The target is a gene transfer agent NlpC/P60 family peptidase from Hyphomicrobiales.

Target sequence: MPQPDAIVQCARGWLGTPYHHQGSVRGAGCDCLGLIRGVWRALYGPEPEAMPPYSRDWGNATGSETLIAAACRHLVPLGSVSDALAGDVLVFRMRDKGVAKHAGILADGDHMIHAQEGLGVVEVPLGVWWRRRAVAAFRFPDDK

Starting binder sequence: DDYERKYRADLYFYPFKGKTYMIAVYKDGSFKVLPGPDEDYVSDEDIEKVRKILENSDLKEIFQ

Computed backbone of the complex, before any changes:
């Protein structure tokens, strides 16, 4: 099982990476999923499948849960957002009628590391605004 | 340590003219004004108005 502190340390290696849609190159560019993919590669090596192109709205226009589907294919779903611990992935829905289109990696239990448009990869408090919008949580699997 | 100060920010959410703006405040007191993550569109003009309001304000009092 990957250790939570190793996952968080890996994610912190991405701090300052600029935001680029569909990017996953530490220091050069990533989006929210690209950060998680980068941590995956550090833990396990090559990704199990090529990532198909996705729109900047993450499937919001069609109502397709593209982000959650990708997470379910490669990560272990948790039963509840409240089960998330440091090293786990949180997934957010920004509007009641939207699809989930943002994700981050939980650190220390009250902070999150995420790639945010306009900021790049930052570590921020997981305050009420984000907690209210968290809809799913996932864990990096033991084996690959 | 220094990288945490540079890449850690507090996030606040500021309402203005019926839309939400996300404000990233860094340890050195600098800040960025961004569209709220729940907003489809905000104008550059309104971002600049919010930025000017906040740069002339005590952020501790606004976001207590």
């Amino acid at each position: 099982m990957p250790q939570p502190d190793a996952i968080v340390q890996c994610a912190r290696g991405w701090l300052g990476t600029p935001y680029h849609h569909q990017g996953s190159v530490r220091g050069a560019g990533c989006d929210c999923l690209g950060l998680i993919r980068g941590v995956w590669r550090a833990l396990y090596g090559p990704e199990p499948e090529a990532m198909p192109p996705y729109s900047r709205d993450w499937g919001n226009a069609t109502g397709s849960e593209t982000l959650i589907a990708a997470a379910c294919r490669h990560l272990v779903p948790l039963g509840s957002v409240s089960d998330a611990l440091a090293g786990d992935v949180l997934v957010f829905r920004m509007r009641d009628k939207g699809v989930a289109k943002h994700a981050g990696i939980l650190a220390d239990g009250d902070h999150m590391i995420h790639a945010q448009e306009g900021l790049g990869v930052v570590e921020v408090p997981l305050g009420v605004w984000w907690r209210r919008r968290a809809v799913a949580a996932f864990r990096f699997p033991d084996d690959k | 340590d220094d990288y945490e100060r540079k890449y850690r920010a507090d996030l606040y959410f500021y309402p203005f003219k019926g839309k939400t703006y996300m404000i990233a405040v860094y340890k050195d007191g600098s800040f960025k004004v961004l569209p709220g993550p729940d907003e489809d569109y905000v104008s550059d003009e309104d971002i600049e108005k919010v930025r000017k309001i906040l740069e002339n304000s005590d952020l501790k009092e606004i976001f207590q």

All structures and changes in binding described here are computed predictions, not measurements.

## Design 1

Problem: How does the starting binder fare with isoleucine in place of Pro37, glutamine in place of Asp38 and tyrosine in place of Asp40?

Solution: These substitutions are predicted to weaken binding greatly, and no reliable pose emerges. In the original loop, Pro37 rests against the target's Met94, Trp129 and Trp130, while Asp38 makes a backbone hydrogen bond and Asp40 a salt bridge to the target's Arg95. Losing proline's rigidity and two negative charges may undo this fit.

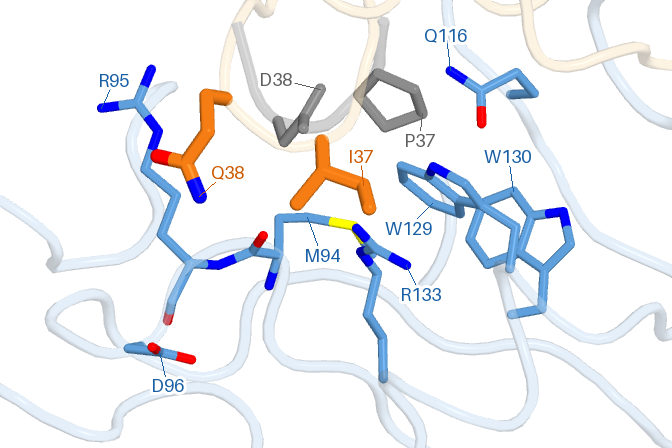
Isoleucine 37 and glutamine 38, overlaid on the earlier pose near target Met94, Arg95 and Trp129, with old side chains gray, new ones orange and target residues blue. Here and below, any dashes link polar atoms that lie close in one sampled model; the discussion ignores those that don't recur across predictions.

## Design 2

Problem: What follows from tyrosine in place of Arg8, phenylalanine in place of Ala24, aspartate in place of Glu39 and glutamate in place of Asp40?

Solution: The set is computed to be highly unfavorable, with no dependable placement of the binder. Arg8 originally lies against the target's Glu123, and Ala24 against its Leu119. Removing a positive charge beside that glutamate could be costly, but no single substitution can be blamed.

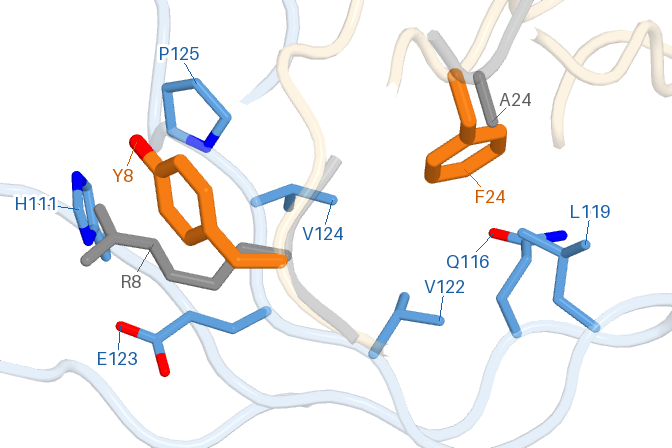
Tyrosine 8 and phenylalanine 24 with target Glu123, Gln116 and Leu119.

## Design 3

Problem: What happens with glycine in place of Tyr7, leucine in place of Phe13, glutamate in place of Tyr26 and glutamine in place of Glu39?

Solution: This is expected to hurt badly, and the pose becomes uncertain. Tyr7 covers the target's Leu15 and Gly16 and forms a backbone hydrogen bond with its Glu123, while Phe13 meets the target's Trp129 and Trp130. Both rings disappear, and glycine may also loosen the bonded backbone.

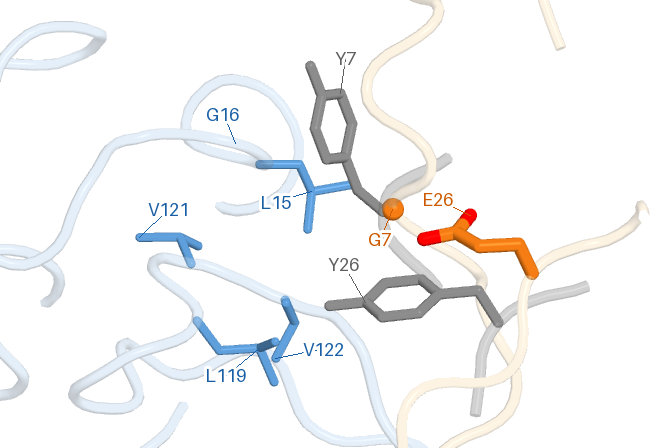
Glycine 7 and glutamate 26 with target Leu15, Gly16 and Leu119.

## Design 4

Problem: How does the binder respond to histidine in place of Tyr7, glutamine in place of Phe13, tyrosine in place of Met22 and glutamine in place of Asp40?

Solution: The changes are predicted to impair binding severely, leaving no credible pose. Smaller or more polar groups probably suit the greasy patches under Tyr7 and Phe13 poorly. The binder also gives up the methionine beside the target's Gln116 and the charge paired with its Arg95. The starting binder remains the best design so far.

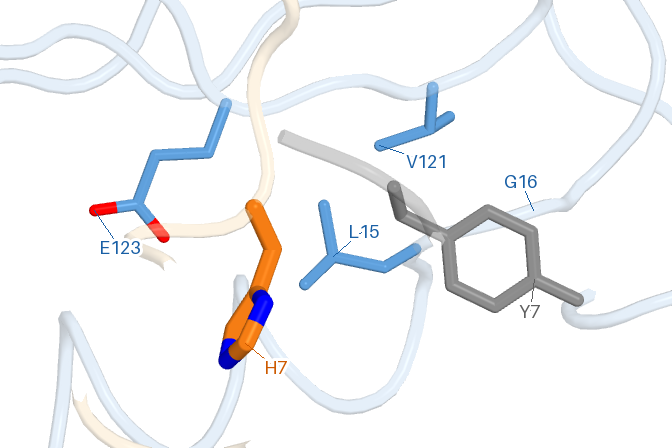
Histidine 7, overlaid on the earlier pose, with target Leu15, Gly16 and Glu123.

## Design 5

Problem: What comes of phenylalanine in place of Ala24 and aspartate in place of Tyr41?

Solution: The pair is predicted to strengthen binding. On the binder's second strand, Ala24 reaches only the target's Leu119, whereas phenylalanine also reaches Gln116 and Val124. Neither residue at 41 touches the target steadily, so the ring filling spare room is the likelier cause, even though two contacts elsewhere lapse. Evidently Phe24, also present in Design 2, is not harmful in itself. Both substitutions are carried forward.

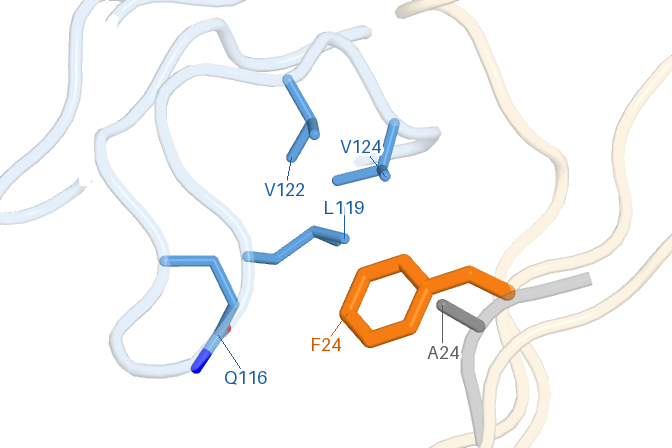
Phenylalanine 24 with target Gln116, Leu119 and Val124.

## Design 6

Problem: How does the best design so far fare with phenylalanine in place of Glu4, valine in place of Arg8, leucine in place of Tyr26 and asparagine in place of Asp38?

Solution: A large loss is computed, so the set is expected to hurt, and no trustworthy pose is found. Arg8 here forms a salt bridge with the target's Glu123, which valine cannot do. Glu4 and Asp38 lie by the target's Arg12 and Arg95, respectively, so removing their charges may add to the cost.

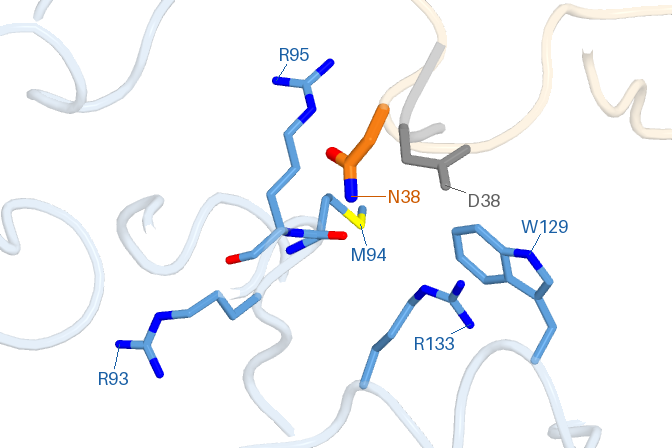
Asparagine 38, overlaid on the earlier pose, with target Met94, Arg95 and Trp129.

## Design 7

Problem: What is the effect of proline in place of Glu4, glycine in place of Tyr7, lysine in place of Arg8 and phenylalanine in place of Leu11?

Solution: These are computed to be strongly unfavorable, and the binder has no settled position. Lysine keeps the charge at 8, but proline and glycine may reshape the loop that meets the target's Leu15 and Glu123. Phenylalanine could also crowd the target's Val124, against which Leu11 fits.

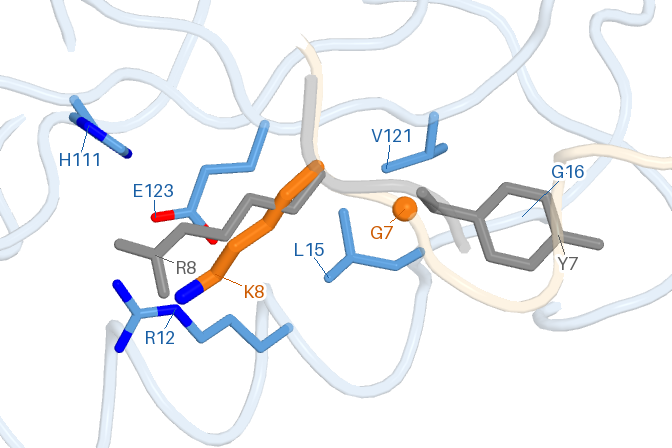
Glycine 7 and lysine 8 with target Leu15, Gly16 and Glu123.

## Design 8

Problem: What results from alanine in place of Phe24, arginine in place of Tyr26 and glutamate in place of Lys49?

Solution: The combination is predicted to weaken binding. Alanine keeps the target's Leu119 but loses Gln116 and Val124, and arginine loses Tyr26's faint touch on Leu119. Position 49, in the binder's helix, makes no lasting contact either way. A few contacts appear elsewhere, yet the result supports the value of a ring at 24.

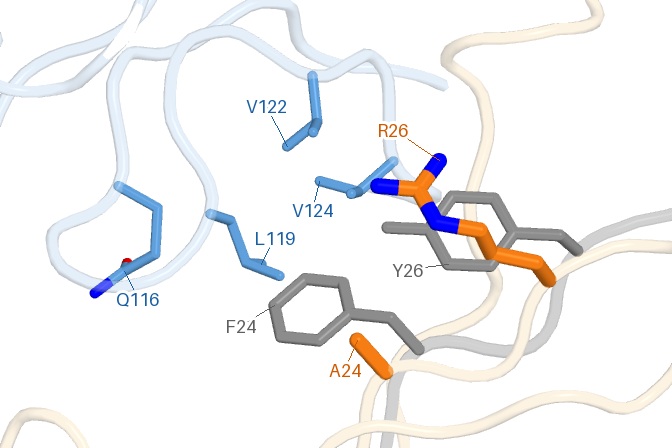
Alanine 24 and arginine 26 with target Gln116, Leu119 and Val124.

## Design 9

Problem: What about glutamine in place of Leu11, tyrosine in place of Leu34 and asparagine in place of Asp38?

Solution: Together they are predicted to impair binding sharply, with no convincing pose. Leu11 contacts the target's Val124, and Leu34 its Gln116 and Gly118. Polarity at the first site, bulk at the second or the lost charge near the target's Arg95 could each contribute.

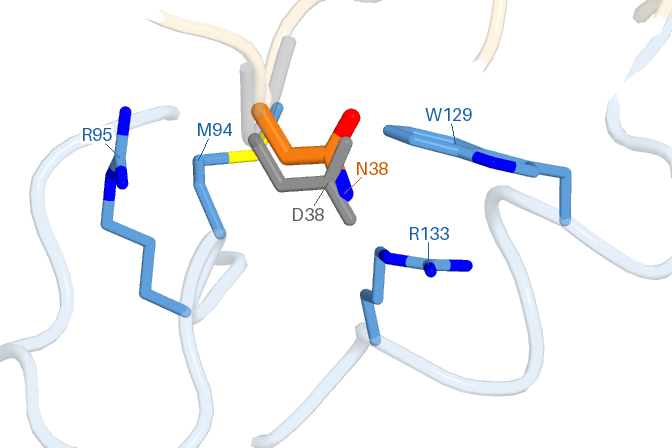
Asparagine 38 with target Met94, Arg95 and Trp129.

## Design 10

Problem: What happens with glutamine in place of Tyr3, tyrosine in place of Glu4, phenylalanine in place of Tyr26 and valine in place of Ile47?

Solution: This set is expected to help. Tyr4 keeps the glutamate's contact with the target's Arg12 and adds Leu15. Phe26 settles onto the target's Leu119, which the tyrosine only grazed. Positions 3 and 47 make no steady contact before or after, so better coverage of the two leucines is a plausible explanation. All four substitutions join the best design so far.

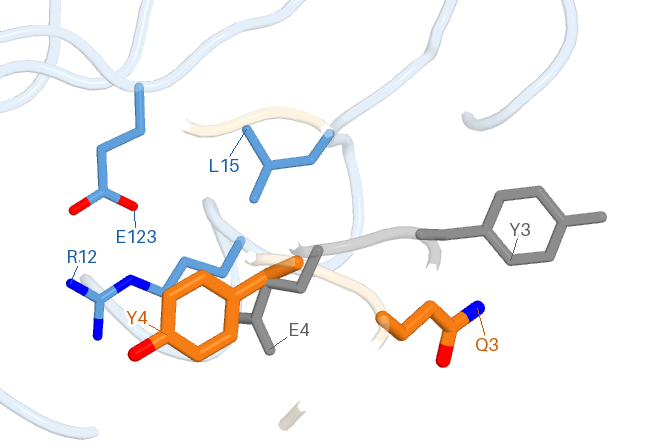
Tyrosine 4 and glutamine 3 with target Arg12, Leu15 and Glu123.

## Design 11

Problem: How does the binder fare with lysine in place of Pro15, tyrosine in place of Phe24 and arginine in place of Lys32?

Solution: The three are predicted to improve binding. Tyr24 retains the phenylalanine's packing, adds the target's Val122 and hydrogen bonds to its His114 and Gln116, as a ring with a hydroxyl can. Arg32, on the third strand, bonds to the backbone of the target's Gly118 and lies along Leu119, both of which lysine merely brushes. The binder's Phe26 also gains the target's Val122, while position 15 has no steady contact. The credit cannot be divided, and all three are carried forward.

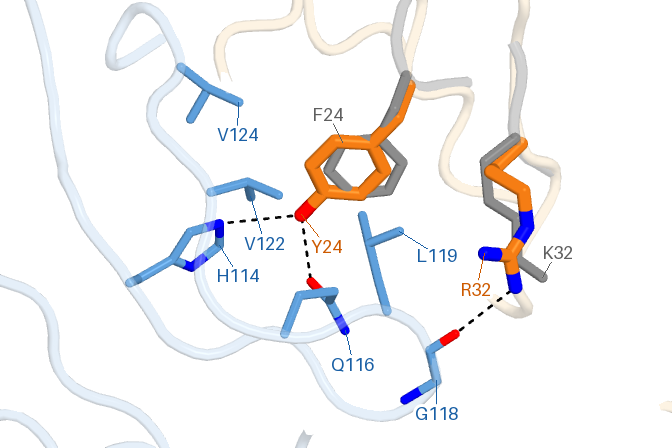
Tyrosine 24 and arginine 32 with target His114, Gln116, Gly118 and Leu119.

## Design 12

Problem: What follows from phenylalanine in place of Tyr7, valine in place of Phe13, tryptophan in place of Pro37 and tryptophan in place of Asp40?

Solution: The result is computed to be very unfavorable. Phe7 and Val13 keep their predecessors' partners, and Trp37 even adds the target's His102 and Gln116. However, Trp40 loses the salt bridge to the target's Arg95, and the binder's Leu11, Met22 and Tyr24 lose contacts with the target's Val124, Gln116 and His114, respectively. The bulky Trp37 may gain its reach by displacing the binder's sheet.

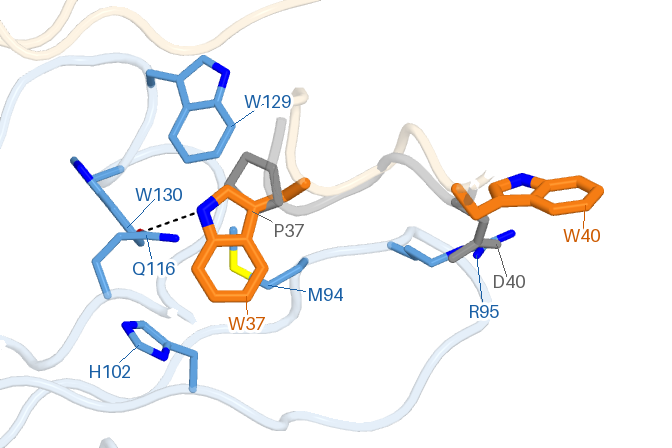
Tryptophans 37 and 40 with target Arg95, His102, Gln116 and Trp129.

## Design 13

Problem: What is the effect of lysine in place of Tyr4 and glycine in place of Leu11?

Solution: The pair is expected to hurt considerably. Lys4 bonds to the target's backbone at Gly13 and Leu15 but leaves Arg12, perhaps repelled by its like charge. Gly11 scarcely reaches the target's Val124 and may destabilize the first strand. The binder's Pro37 and Asp38 also each lose contact with a target tryptophan.

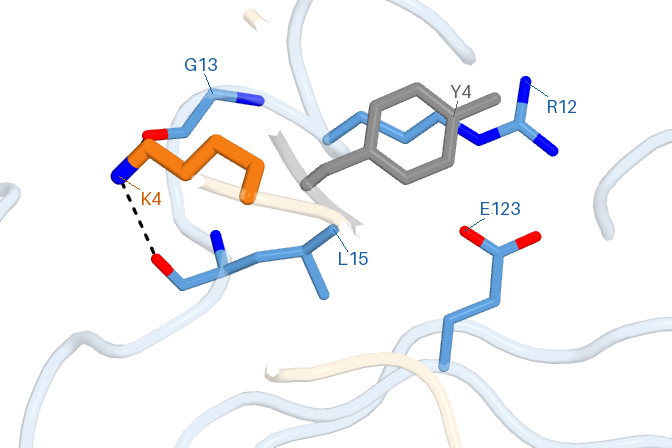
Lysine 4 with target Arg12, Gly13 and Leu15.

## Design 14

Problem: What comes of isoleucine in place of Tyr24 and histidine in place of Pro37?

Solution: They are predicted to weaken binding substantially. Ile24 touches only the target's Leu119, giving up both hydrogen bonds and most of the ring's packing. His37 keeps proline's partners and bonds to the target's Gln116, but the neighboring Asp38 lets go of the target's Arg95 and Trp129. One new bond apparently cannot offset these losses.

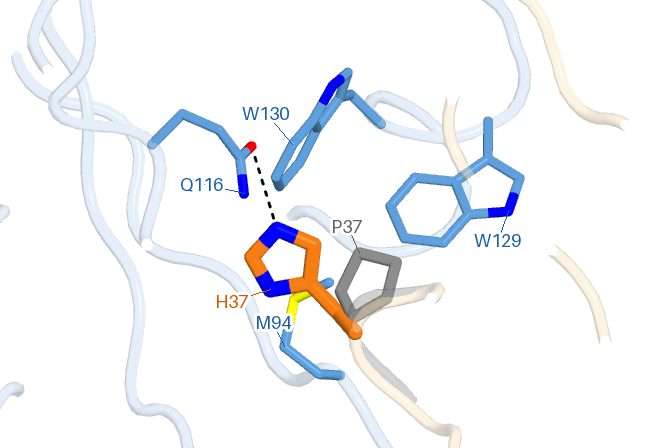
Histidine 37 with target Met94, Gln116, Trp129 and Trp130.

## Design 15

Problem: How does the binder respond to arginine in place of Tyr7 and tyrosine in place of Asp38?

Solution: These substitutions are predicted to impair binding heavily. Arg7 keeps the backbone bond to the target's Glu123 but no longer covers Leu15 and Gly16, suggesting that the ring matters in its own right. Tyr38 keeps its backbone bond to the target's Arg95 and trades Trp129 for Met94, though it removes a negative charge near the arginine.

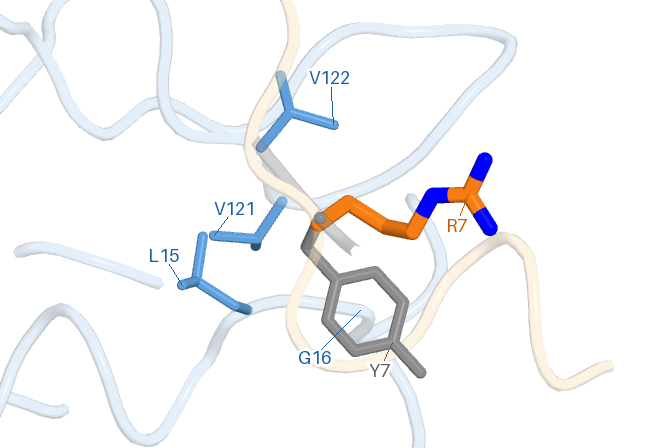
Arginine 7 with target Leu15 and Gly16.

## Design 16

Problem: What results from valine in place of Phe13, glutamate in place of Tyr24, phenylalanine in place of Asp38 and glutamate in place of Asp40?

Solution: This set is computed to be deeply unfavorable, and no reliable pose remains. Glutamate puts a charge where Tyr24 lies among the target's Leu119, Val122 and Val124, probably a poor exchange. The other substitutions alter residues facing the target's Trp129 and Arg95 and may share the blame.

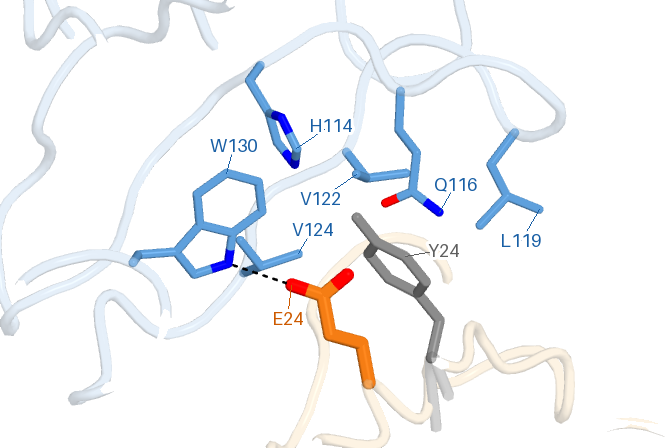
Glutamate 24 with target His114, Gln116, Leu119 and Val124.

## Design 17

Problem: What happens with tyrosine in place of Phe13 and phenylalanine in place of Tyr24?

Solution: The exchange is expected to hurt. Tyr13 stays on the target's Trp129 and gains a hydrogen bond to Trp130. Phe24 loses the bonds to the target's His114 and Gln116, and both it and Phe26 lose the target's Val122. A hydroxyl seems more useful at 24 than at 13, although neither change is tested alone.

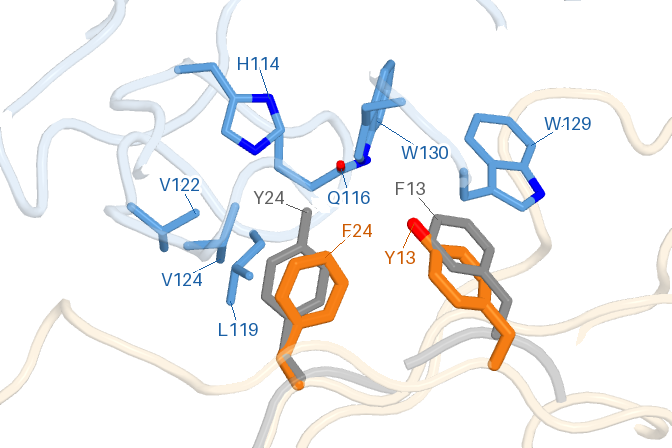
Phenylalanine 24 and tyrosine 13 with target His114, Gln116, Trp129 and Trp130.

## What the predictions favor

Design 11 is the best overall, with a confidently modelled interface and far stronger predicted binding than the starting binder.

Final binder sequence: DDQYRKYRADLYFYKFKGKTYMIYVFKDGSFRVLPGPDEDDVSDEDVEKVRKILENSDLKEIFQ

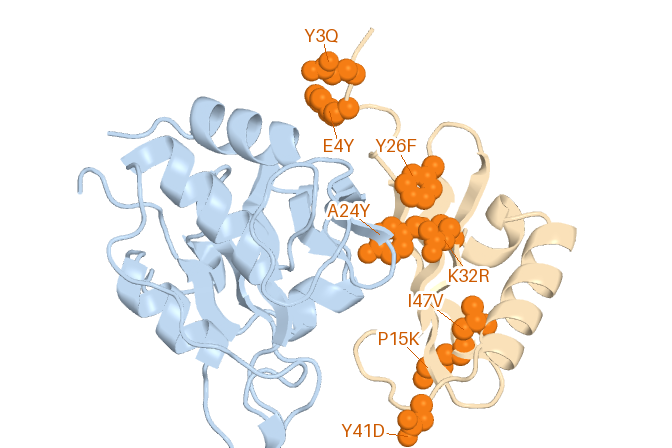
The final complex, with the target pale blue, the binder pale orange and side chains that differ from the start as orange spheres.

The predictions favor aromatic coverage of the target's nonpolar patches, supported by well-placed polar bonds. Binder position 24 has the clearest evidence: tyrosine there packs against the target's Leu119, Val122 and Val124 while bonding to His114 and Gln116. Around it, the favored binder has Phe26 on the target's Leu119, Arg32 bonded to its Gly118, and the flexible or compact nonpolar side chains of Met22 and Leu34 against its Gln116.

At one end, the binder's Tyr4 and Tyr7 cover the target's Leu15, while the backbone at 7 and 9 and the positive charge of Arg8 engage the target's Glu123. The binder's Leu11 supplies a nonpolar contact for the target's Val124. At the other end, the binder's Phe13 and Pro37 meet the target's tryptophan patch, and Asp38 and Asp40 hold its Arg95.

Since every design changes several residues, the warnings are inferences. The predictions argue against losing the rings at binder positions 7, 13 and 24, putting glycine or a polar residue at 11, enlarging Pro37, or removing negative charge near the target's Arg95. New contacts are not expected to help when they cost the ones that already seat the binder.